Biochemist: The target is a DUF3885 domain-containing protein from Burkholderiales.

Target sequence: MKQTKASAEWSKNFPNAAPAGFLCRDAYADRWLRIHSLPESKRYAESESERLELLRRHNTVASDILGEDSDCILFLGQFGSDKIWQDDLDTPLNGILPVYAMTYEYDDDEWQFFSVPVRWQRARFDDLILAKANDLTGPVMFANTKLGTAYSPYDGGADLFYSMQSNLERAKLNYSAWLSGRDNSL

Starting minibinder: MRLSIRQMRALVEKYAPGVDFDDFVREVWREFSGSDDFDDDDSTSSGNPKGYIFLVKLQRAVLALVA

In silico complex, binder last:
């Protein structure tokens, strides 16, 4: 069976995991950094000022790791019998229909991933980021397949995957106030 | 469409008011995990693979309950 173009581009940089942040953390632990979305590890924004802070942190790290105006692949995951149209596609992508990219089998469960080419720009994906942060979507991953980097928002934070150790070490310093201490605390 | 925990609670409170949502969540977790080790922060976090899978299964159970 022929591999999709998006799956092939993803696998060049991340051959051992599907494009979901929580599926990549173990396989790429030495490339991984997690930030918290809000002070004191608060998981959900409840006020406009908290929503703005969440978006500020997410857009800062995403622009840094992906590159402003960079060509990326946006991967959108779903689990089991979830339907793609039930994910946040109508809100942030306004009728752009992502196409099948890959299937990932874990245990007896099946994850499906769809993709759409996008250009990363600060604030362009705020609705999608907020929807994922409020658990209204499946996994969301932006990948710069040229740089080999990835950004995945989730409820309470973001997963960042670097291609170069020097960039990872710089990020640890730059985002030190946002770090979670590398545990599963949300 | 995915529902948040808050949205699921609201549905149960509105359409199945005799059901204690927190007890319902723990029962679904017990069926899903085979354990009583439910943790509000870890078990329902979509930032973890087990938490995300649980949220999917919890939503299915809530929709069946309120249908």
């Amino acid at each position: 069976m022929k591999q999709t173009k998006a799956s092939a581009e993803w696998s060049k940089n991340f051959p051992n995991a599907a494009p979901a942040g929580f599926l990549c953390r173990d396989a790429y632990a030495d490339r991984w950094l997690r930030i918290h979305s809000l002070p004191e590890s608060k998981r959900y924004a409840e006020s406009e000022s908290e929503r703005l802070e969440l978006l500020r942190r997410h857009n800062t790290v995403a622009s840094d790791i992906l590159g402003e105006d960079s060509d990326c692949i946006l991967f959108l995951g779903q689990f089991g019998s979830d339907k793609i149209w039930q994910d946040d596609l109508d809100t942030p992508l306004n009728g752009i229909l992502p196409v099948y990219a890959m299937t990932y089998e874990y245990d007896d469960d099946e994850w499906q991933f769809f993709s759409v080419p996008v250009r990363w720009q600060r604030a362009r994906f705020d609705d999608l980021i907020l929807a994922k942060a409020n658990d209204l979507t499946g996994p969301v991953m932006f990948a710069n397949t040229k740089l080999g980097t990835a950004y995945s928002p989730y409820d309470g934070g973001a997963d960042l995957f670097y291609s170069m150790q020097s960039n990872l070490e710089r990020a640890k310093l730059n985002y030190s106030a946002w770090l979670s201490g590398r545990d599963n605390s949300l | 469409m995915r529902l948040s925990i808050r949205q699921m609670r609201a549905l149960v409170e509105k359409y199945a008011p005799g059901v204690d949502f927190d007890d319902f969540v723990r029962e679904v977790w017990r069926e899903f995990s085979g354990s009583d080790d439910f943790d509000d922060d870890d078990s329902t976090s979509s930032g973890n693979p087990k938490g995300y899978i649980f949220l999917v299964k919890l939503q299915r159970a809530v929709l069946a309950l309120v249908a």

Structural biologist: All the structures and outcomes here are computed predictions, untested by experiment.

Biochemist: The first trial changes the binder's S to D at position 4, D to E at 41 and G to L at 47. Does that leave affinity intact?

Structural biologist: No, predicted affinity drops, so the starting design remains our reference. Binder S4 only grazes the target, while the backbone hydrogen bonds at D41 involve target R43, and those at G47 involve target R25 and D155. The variant cannot be placed reliably. Leucine may crowd the glycine's loop, though no single mutation is isolated.

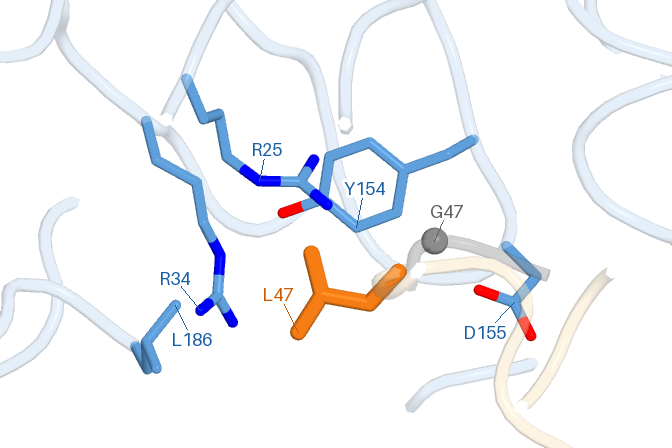
G to L at 47 near target R25 and D155, with the old side chain gray, the new one orange and target residues blue. These views use one predicted model apiece and draw its polar contacts as dashes; some don't hold up in repeat predictions, and the text doesn't count them.

Biochemist: In what direction, if any, would D to P at position 41 and L to Y at 55 move binding?

Structural biologist: Sharply downward in the prediction, with no dependable pose. Proline could distort the helix where binder D41 bonds to target R43, and tyrosine may be too large where binder L55 rests against target D135.

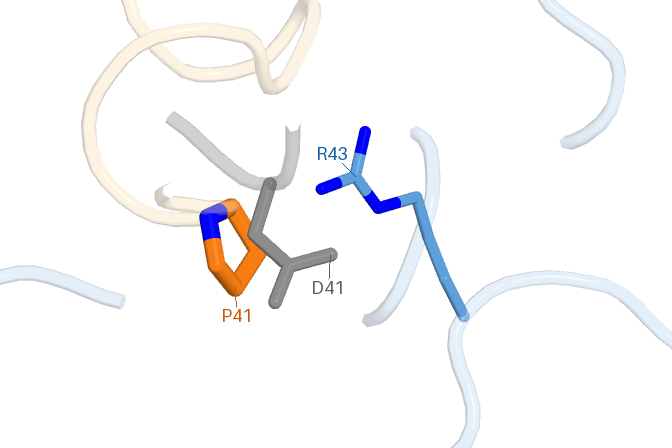
D to P at 41, with target R43.

Biochemist: Predict the consequence for target engagement of M to R at position 1, D to Y at 42 and S to D at 45.

Structural biologist: Probably weaker engagement, and the placement becomes uncertain. Binder M1 and D42 make little contact, but S45 hydrogen-bonds to target D155 and lies against target L186. An aspartate there might be repelled by D155.

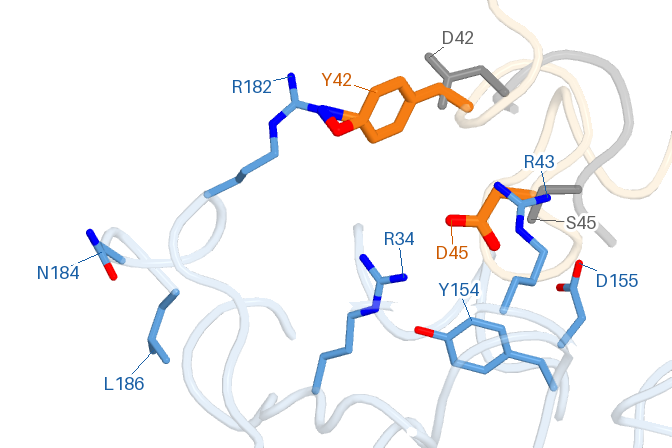
S to D at 45 and D to Y at 42, with target D155, N184 and L186.

Biochemist: Do L to R at position 3, S to K at 46 and Y to H at 52 tend to improve or spoil binding?

Structural biologist: They are predicted to spoil it badly. Binder S46 hydrogen-bonds to target K132, D135 and D155, while binder Y52 nestles against target F79, W111, G138 and P139. Without a trustworthy new pose, I can only infer that lysine overfills the polar site or histidine covers the aromatic patch poorly.

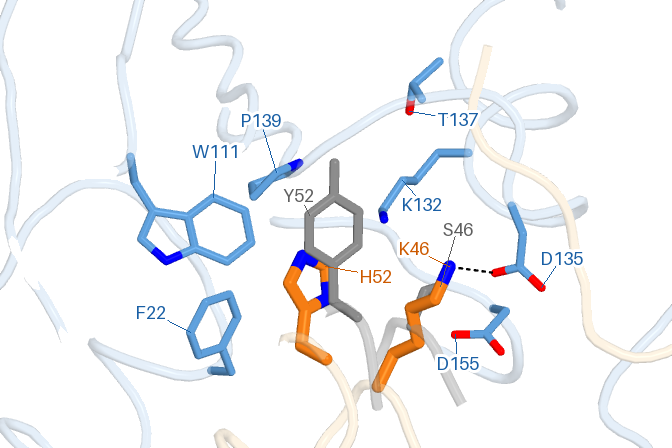
Y to H at 52 and S to K at 46, with target W111, K132 and D155.

Biochemist: Relative to the reference, would G to D at position 18, G to S at 47 and N to S at 48 raise or lower binding?

Structural biologist: Neither; predicted binding is about the same, so they are not kept. Binder position 18 makes no lasting contact, and 48 still brushes target F22. Binder S47 retains the backbone bonds to target R25 and D155 and adds contact with target Y154, while binder S46 loses its backbone bond to D155. Gain and loss may cancel.

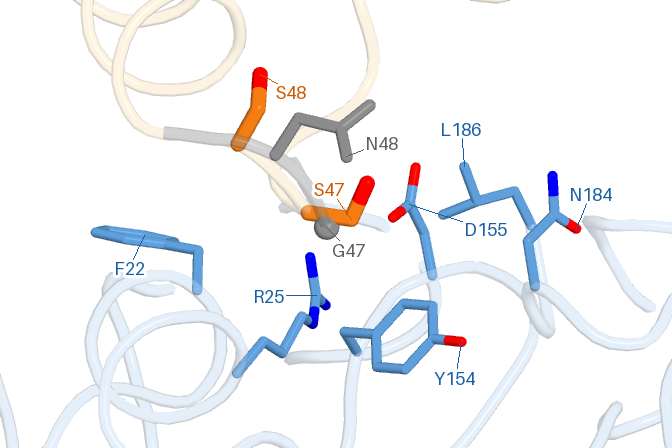
G to S at 47 and N to S at 48, with target F22, R25, Y154 and D155.

Biochemist: Does affinity survive S to R at position 4 and S to V at 45?

Structural biologist: It is predicted to drop, and no clear pose emerges. Valine lacks the hydroxyl with which binder S45 can bond to target D155, a plausible cost, although the new arginine may contribute.

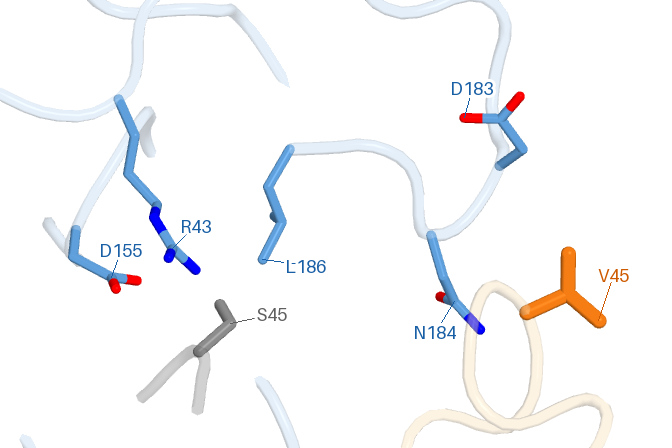
S to V at 45, laid onto the reference pose, with target D155 and L186.

Biochemist: Which way would R to W at position 2 and G to V at 47 move binding?

Structural biologist: Far downward, by prediction. Binder R2 lies along target L136 and T137, where a rigid ring may fit worse than a flexible chain. Branched valine could also strain the loop at 47. The new contacts are too uncertain to separate these ideas.

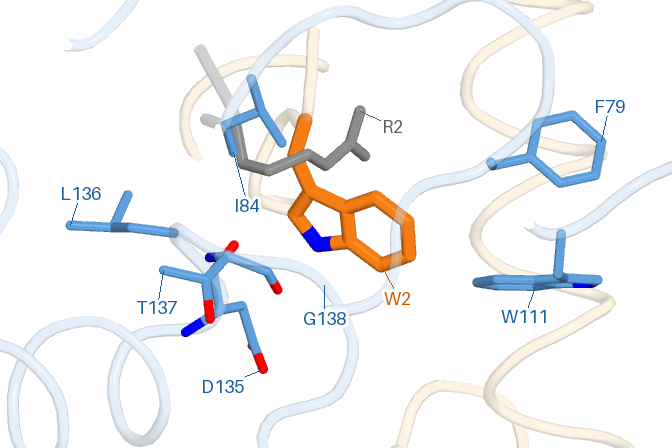
R to W at 2, with target I84, L136 and T137.

Biochemist: What do you predict for Q to L at position 7, S to N at 45 and G to I at 47?

Structural biologist: Probably weaker engagement, with no settled pose. Binder Q7 only skims target L136, whereas the other mutations both enlarge residues bonded to target D155. That loop may have little room to spare.

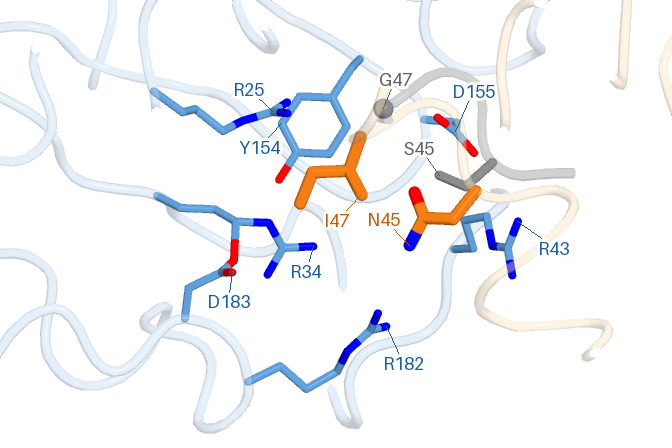
G to I at 47 and S to N at 45, with target R25, Y154 and D155.

Biochemist: Would R to A at position 2 and Q to H at 7 improve or spoil binding?

Structural biologist: They are expected to spoil it. The variant's placement is unclear, but alanine is probably too short to replace binder R2 against target L136 and T137. The histidine could matter too.

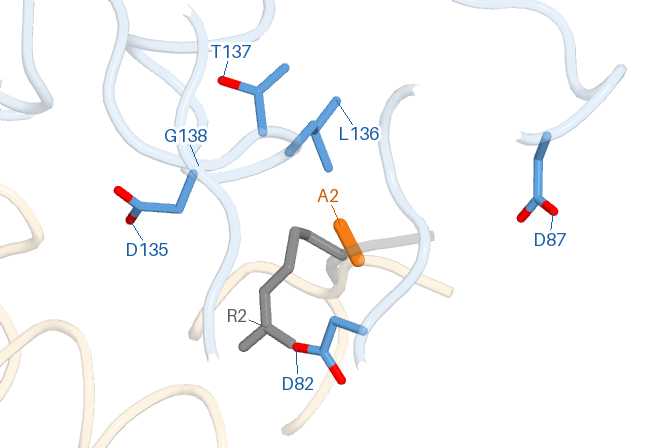
R to A at 2, with target L136 and T137.

Biochemist: Should S to F at position 4 and Y to F at 52 raise or lower binding?

Structural biologist: Lower it greatly, the prediction says, leaving no reliable pose. Binder position 52 keeps its ring but loses its hydroxyl, which has no evident hydrogen bond to the target, so the contacts don't explain the size of the loss. Added bulk at binder position 4, beside target N134 and L136, is another candidate.

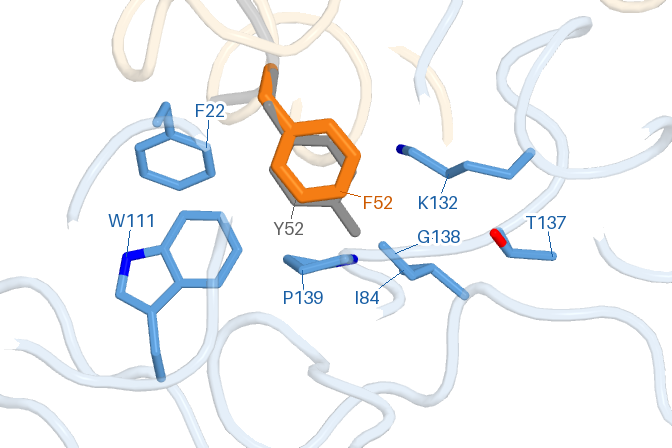
Y to F at 52, with target W111, G138 and P139.

Biochemist: Is affinity intact after S to T at position 45, Y to F at 52 and I to W at 53?

Structural biologist: No, computed affinity falls, and the new contacts are unresolved. Binder I53 fits against target F79 and W111, where tryptophan may be too bulky. Threonine keeps a hydroxyl but adds a branch near target D155, and the change at 52 again cannot be judged alone.

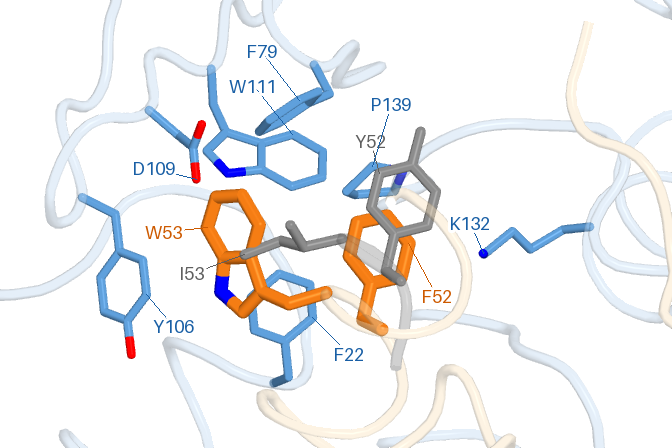
Y to F at 52 and I to W at 53, with target F79 and W111.

Biochemist: Where would M to Y at position 1, Q to I at 7 and S to Y at 46 take binding?

Structural biologist: Steeply downward in the prediction, without a credible pose. Binder M1 and Q7 hardly engage the target, so I suspect position 46, where a large ring is unlikely to reproduce serine's bonds to target K132, D135 and D155.

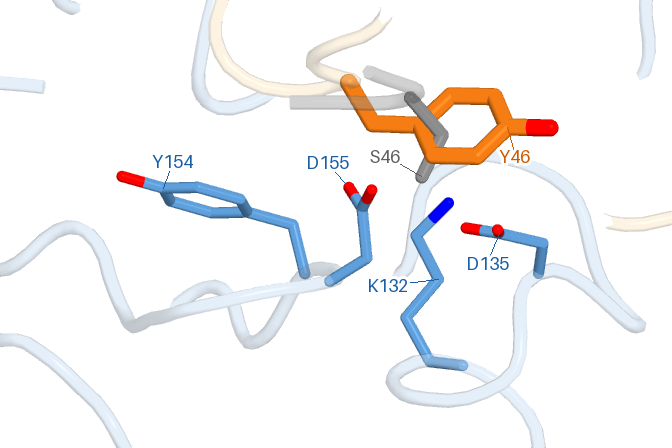
S to Y at 46, with target K132, D135 and D155.

Biochemist: Predict the effect of L to K at position 3 and Y to D at 52.

Structural biologist: Probably weaker engagement. Binder L3 only brushes target D135, but replacing binder Y52 would put a small, charged group on the largely nonpolar surface around target W111 and P139. That is an inference, since the variant's pose is uncertain.

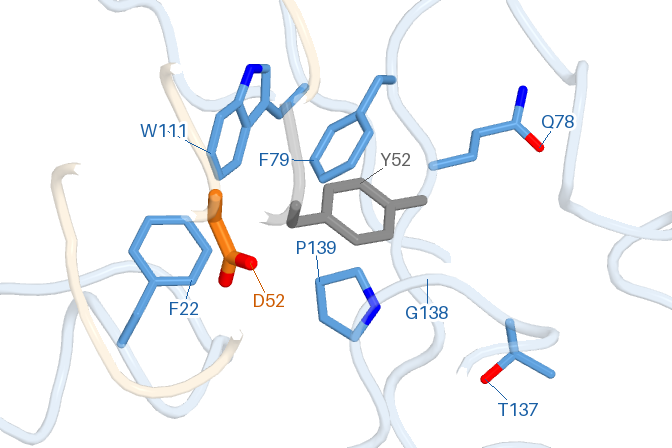
Y to D at 52, with target F79, W111 and P139.

Biochemist: Do N to S at position 48 and P to V at 49 tend to improve or spoil binding?

Structural biologist: They improve predicted binding greatly, and this becomes the reference. Binder V49 sits against target F22 as proline did, and binder S48 lightly touches target F22, R25 and L186. Binder Y52 even loses its packing with target F79, so the contacts don't readily explain the gain. Valine restores a backbone amide and removes proline's ring constraint, perhaps letting the helix settle better, but neither mutation is tried alone.

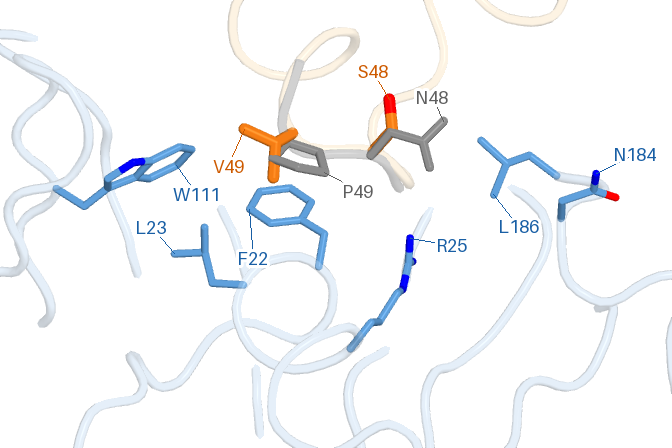
P to V at 49 and N to S at 48, with target F22, R25 and L186.

Biochemist: Relative to that reference, would R to I at position 2, G to S at 47 and V to I at 49 raise or lower binding?

Structural biologist: Lower it a great deal, by prediction, so the reference stands. There, binder R2 forms a salt bridge with target D82 and lies against target I84, L136 and T137. Isoleucine cannot supply that charge, and the extra bulk at 47 and 49 may also interfere, though no firm pose shows it.

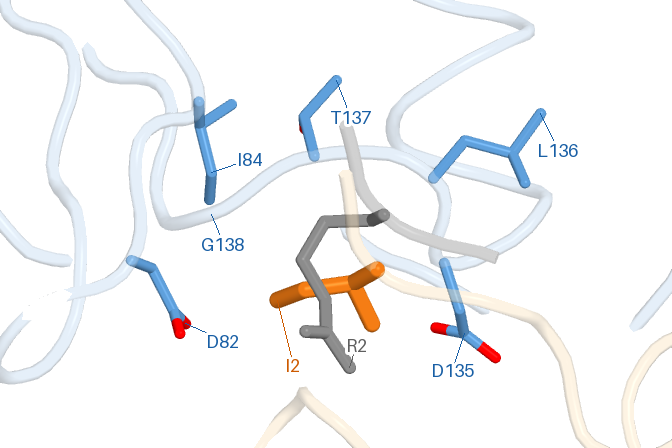
R to I at 2, with target D82, I84 and L136.

Biochemist: Do M to R at position 1, D to E at 40 and S to N at 48 leave affinity intact?

Structural biologist: Predicted affinity actually increases, and all are kept. Binder R1 rests against target D90, a plausible match of charges, where methionine only grazed target K83 and D88. Restored binder N48 hydrogen-bonds to target R25 and packs against target L186, perhaps through its longer reach. Binder position 40 loses its backbone bond to target R43, but binder T44 gains a hydrogen bond to that arginine, and binder V49 now reaches target L23 and W111. No one mutation can claim the gain.

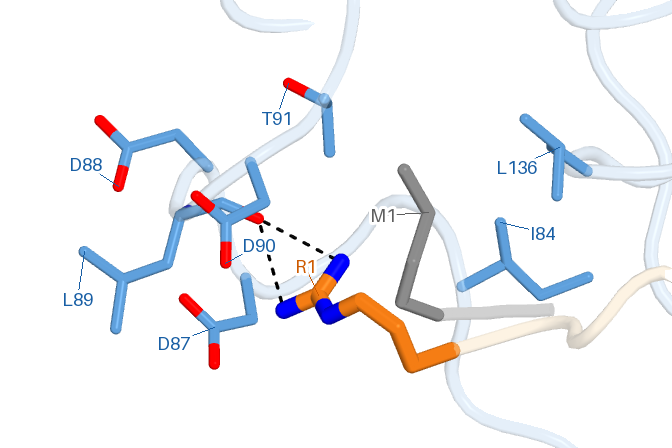
M to R at 1, with target D88 and D90.

Biochemist: Which design comes out best overall?

Structural biologist: That last one, predicted to bind far better than the start. It carries M to R at position 1, D to E at 40 and P to V at 49.

Final sequence: RRLSIRQMRALVEKYAPGVDFDDFVREVWREFSGSDDFDEDDSTSSGNVKGYIFLVKLQRAVLALVA

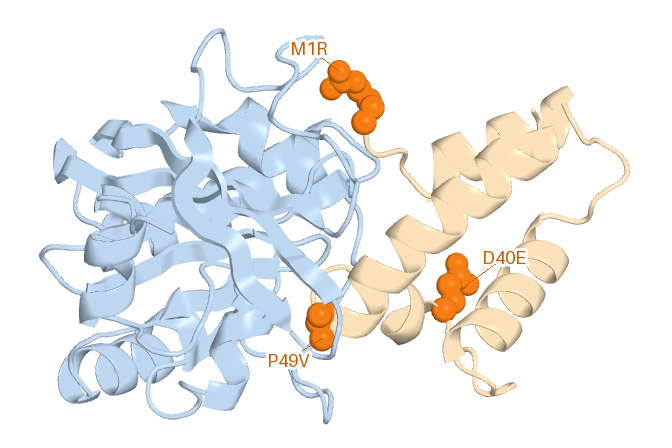
The final complex, target pale blue and binder pale orange, with side chains that differ from the start as orange spheres.

Biochemist: So what does this target want from a binder?

Structural biologist: The predictions favor a compact polar loop beside a nonpolar helix face. In the loop, binder S45 and S46 bond to target D155, with S46 also reaching target K132 and D135. Binder G47 makes backbone bonds with target R25 and R34, and binder N48 also engages R25.

On the helix, they favor valine at 49 against target F22, L23, Y106 and W111, tyrosine at 52 against target F22, W111 and P139, and medium aliphatic residues at 53 and 56 against target F79. Around these, binder R2 covers target L136 and T137, and opposite charges meet: binder R1 with target D90, binder D42 with target R182, and binder R60 with target D82.

They disfavor enlarging the serines at 45 and 46, putting bulky nonpolar groups at 47, and replacing R2 or Y52. Every trial combines mutations, so these preferences are inferred from recurring patterns.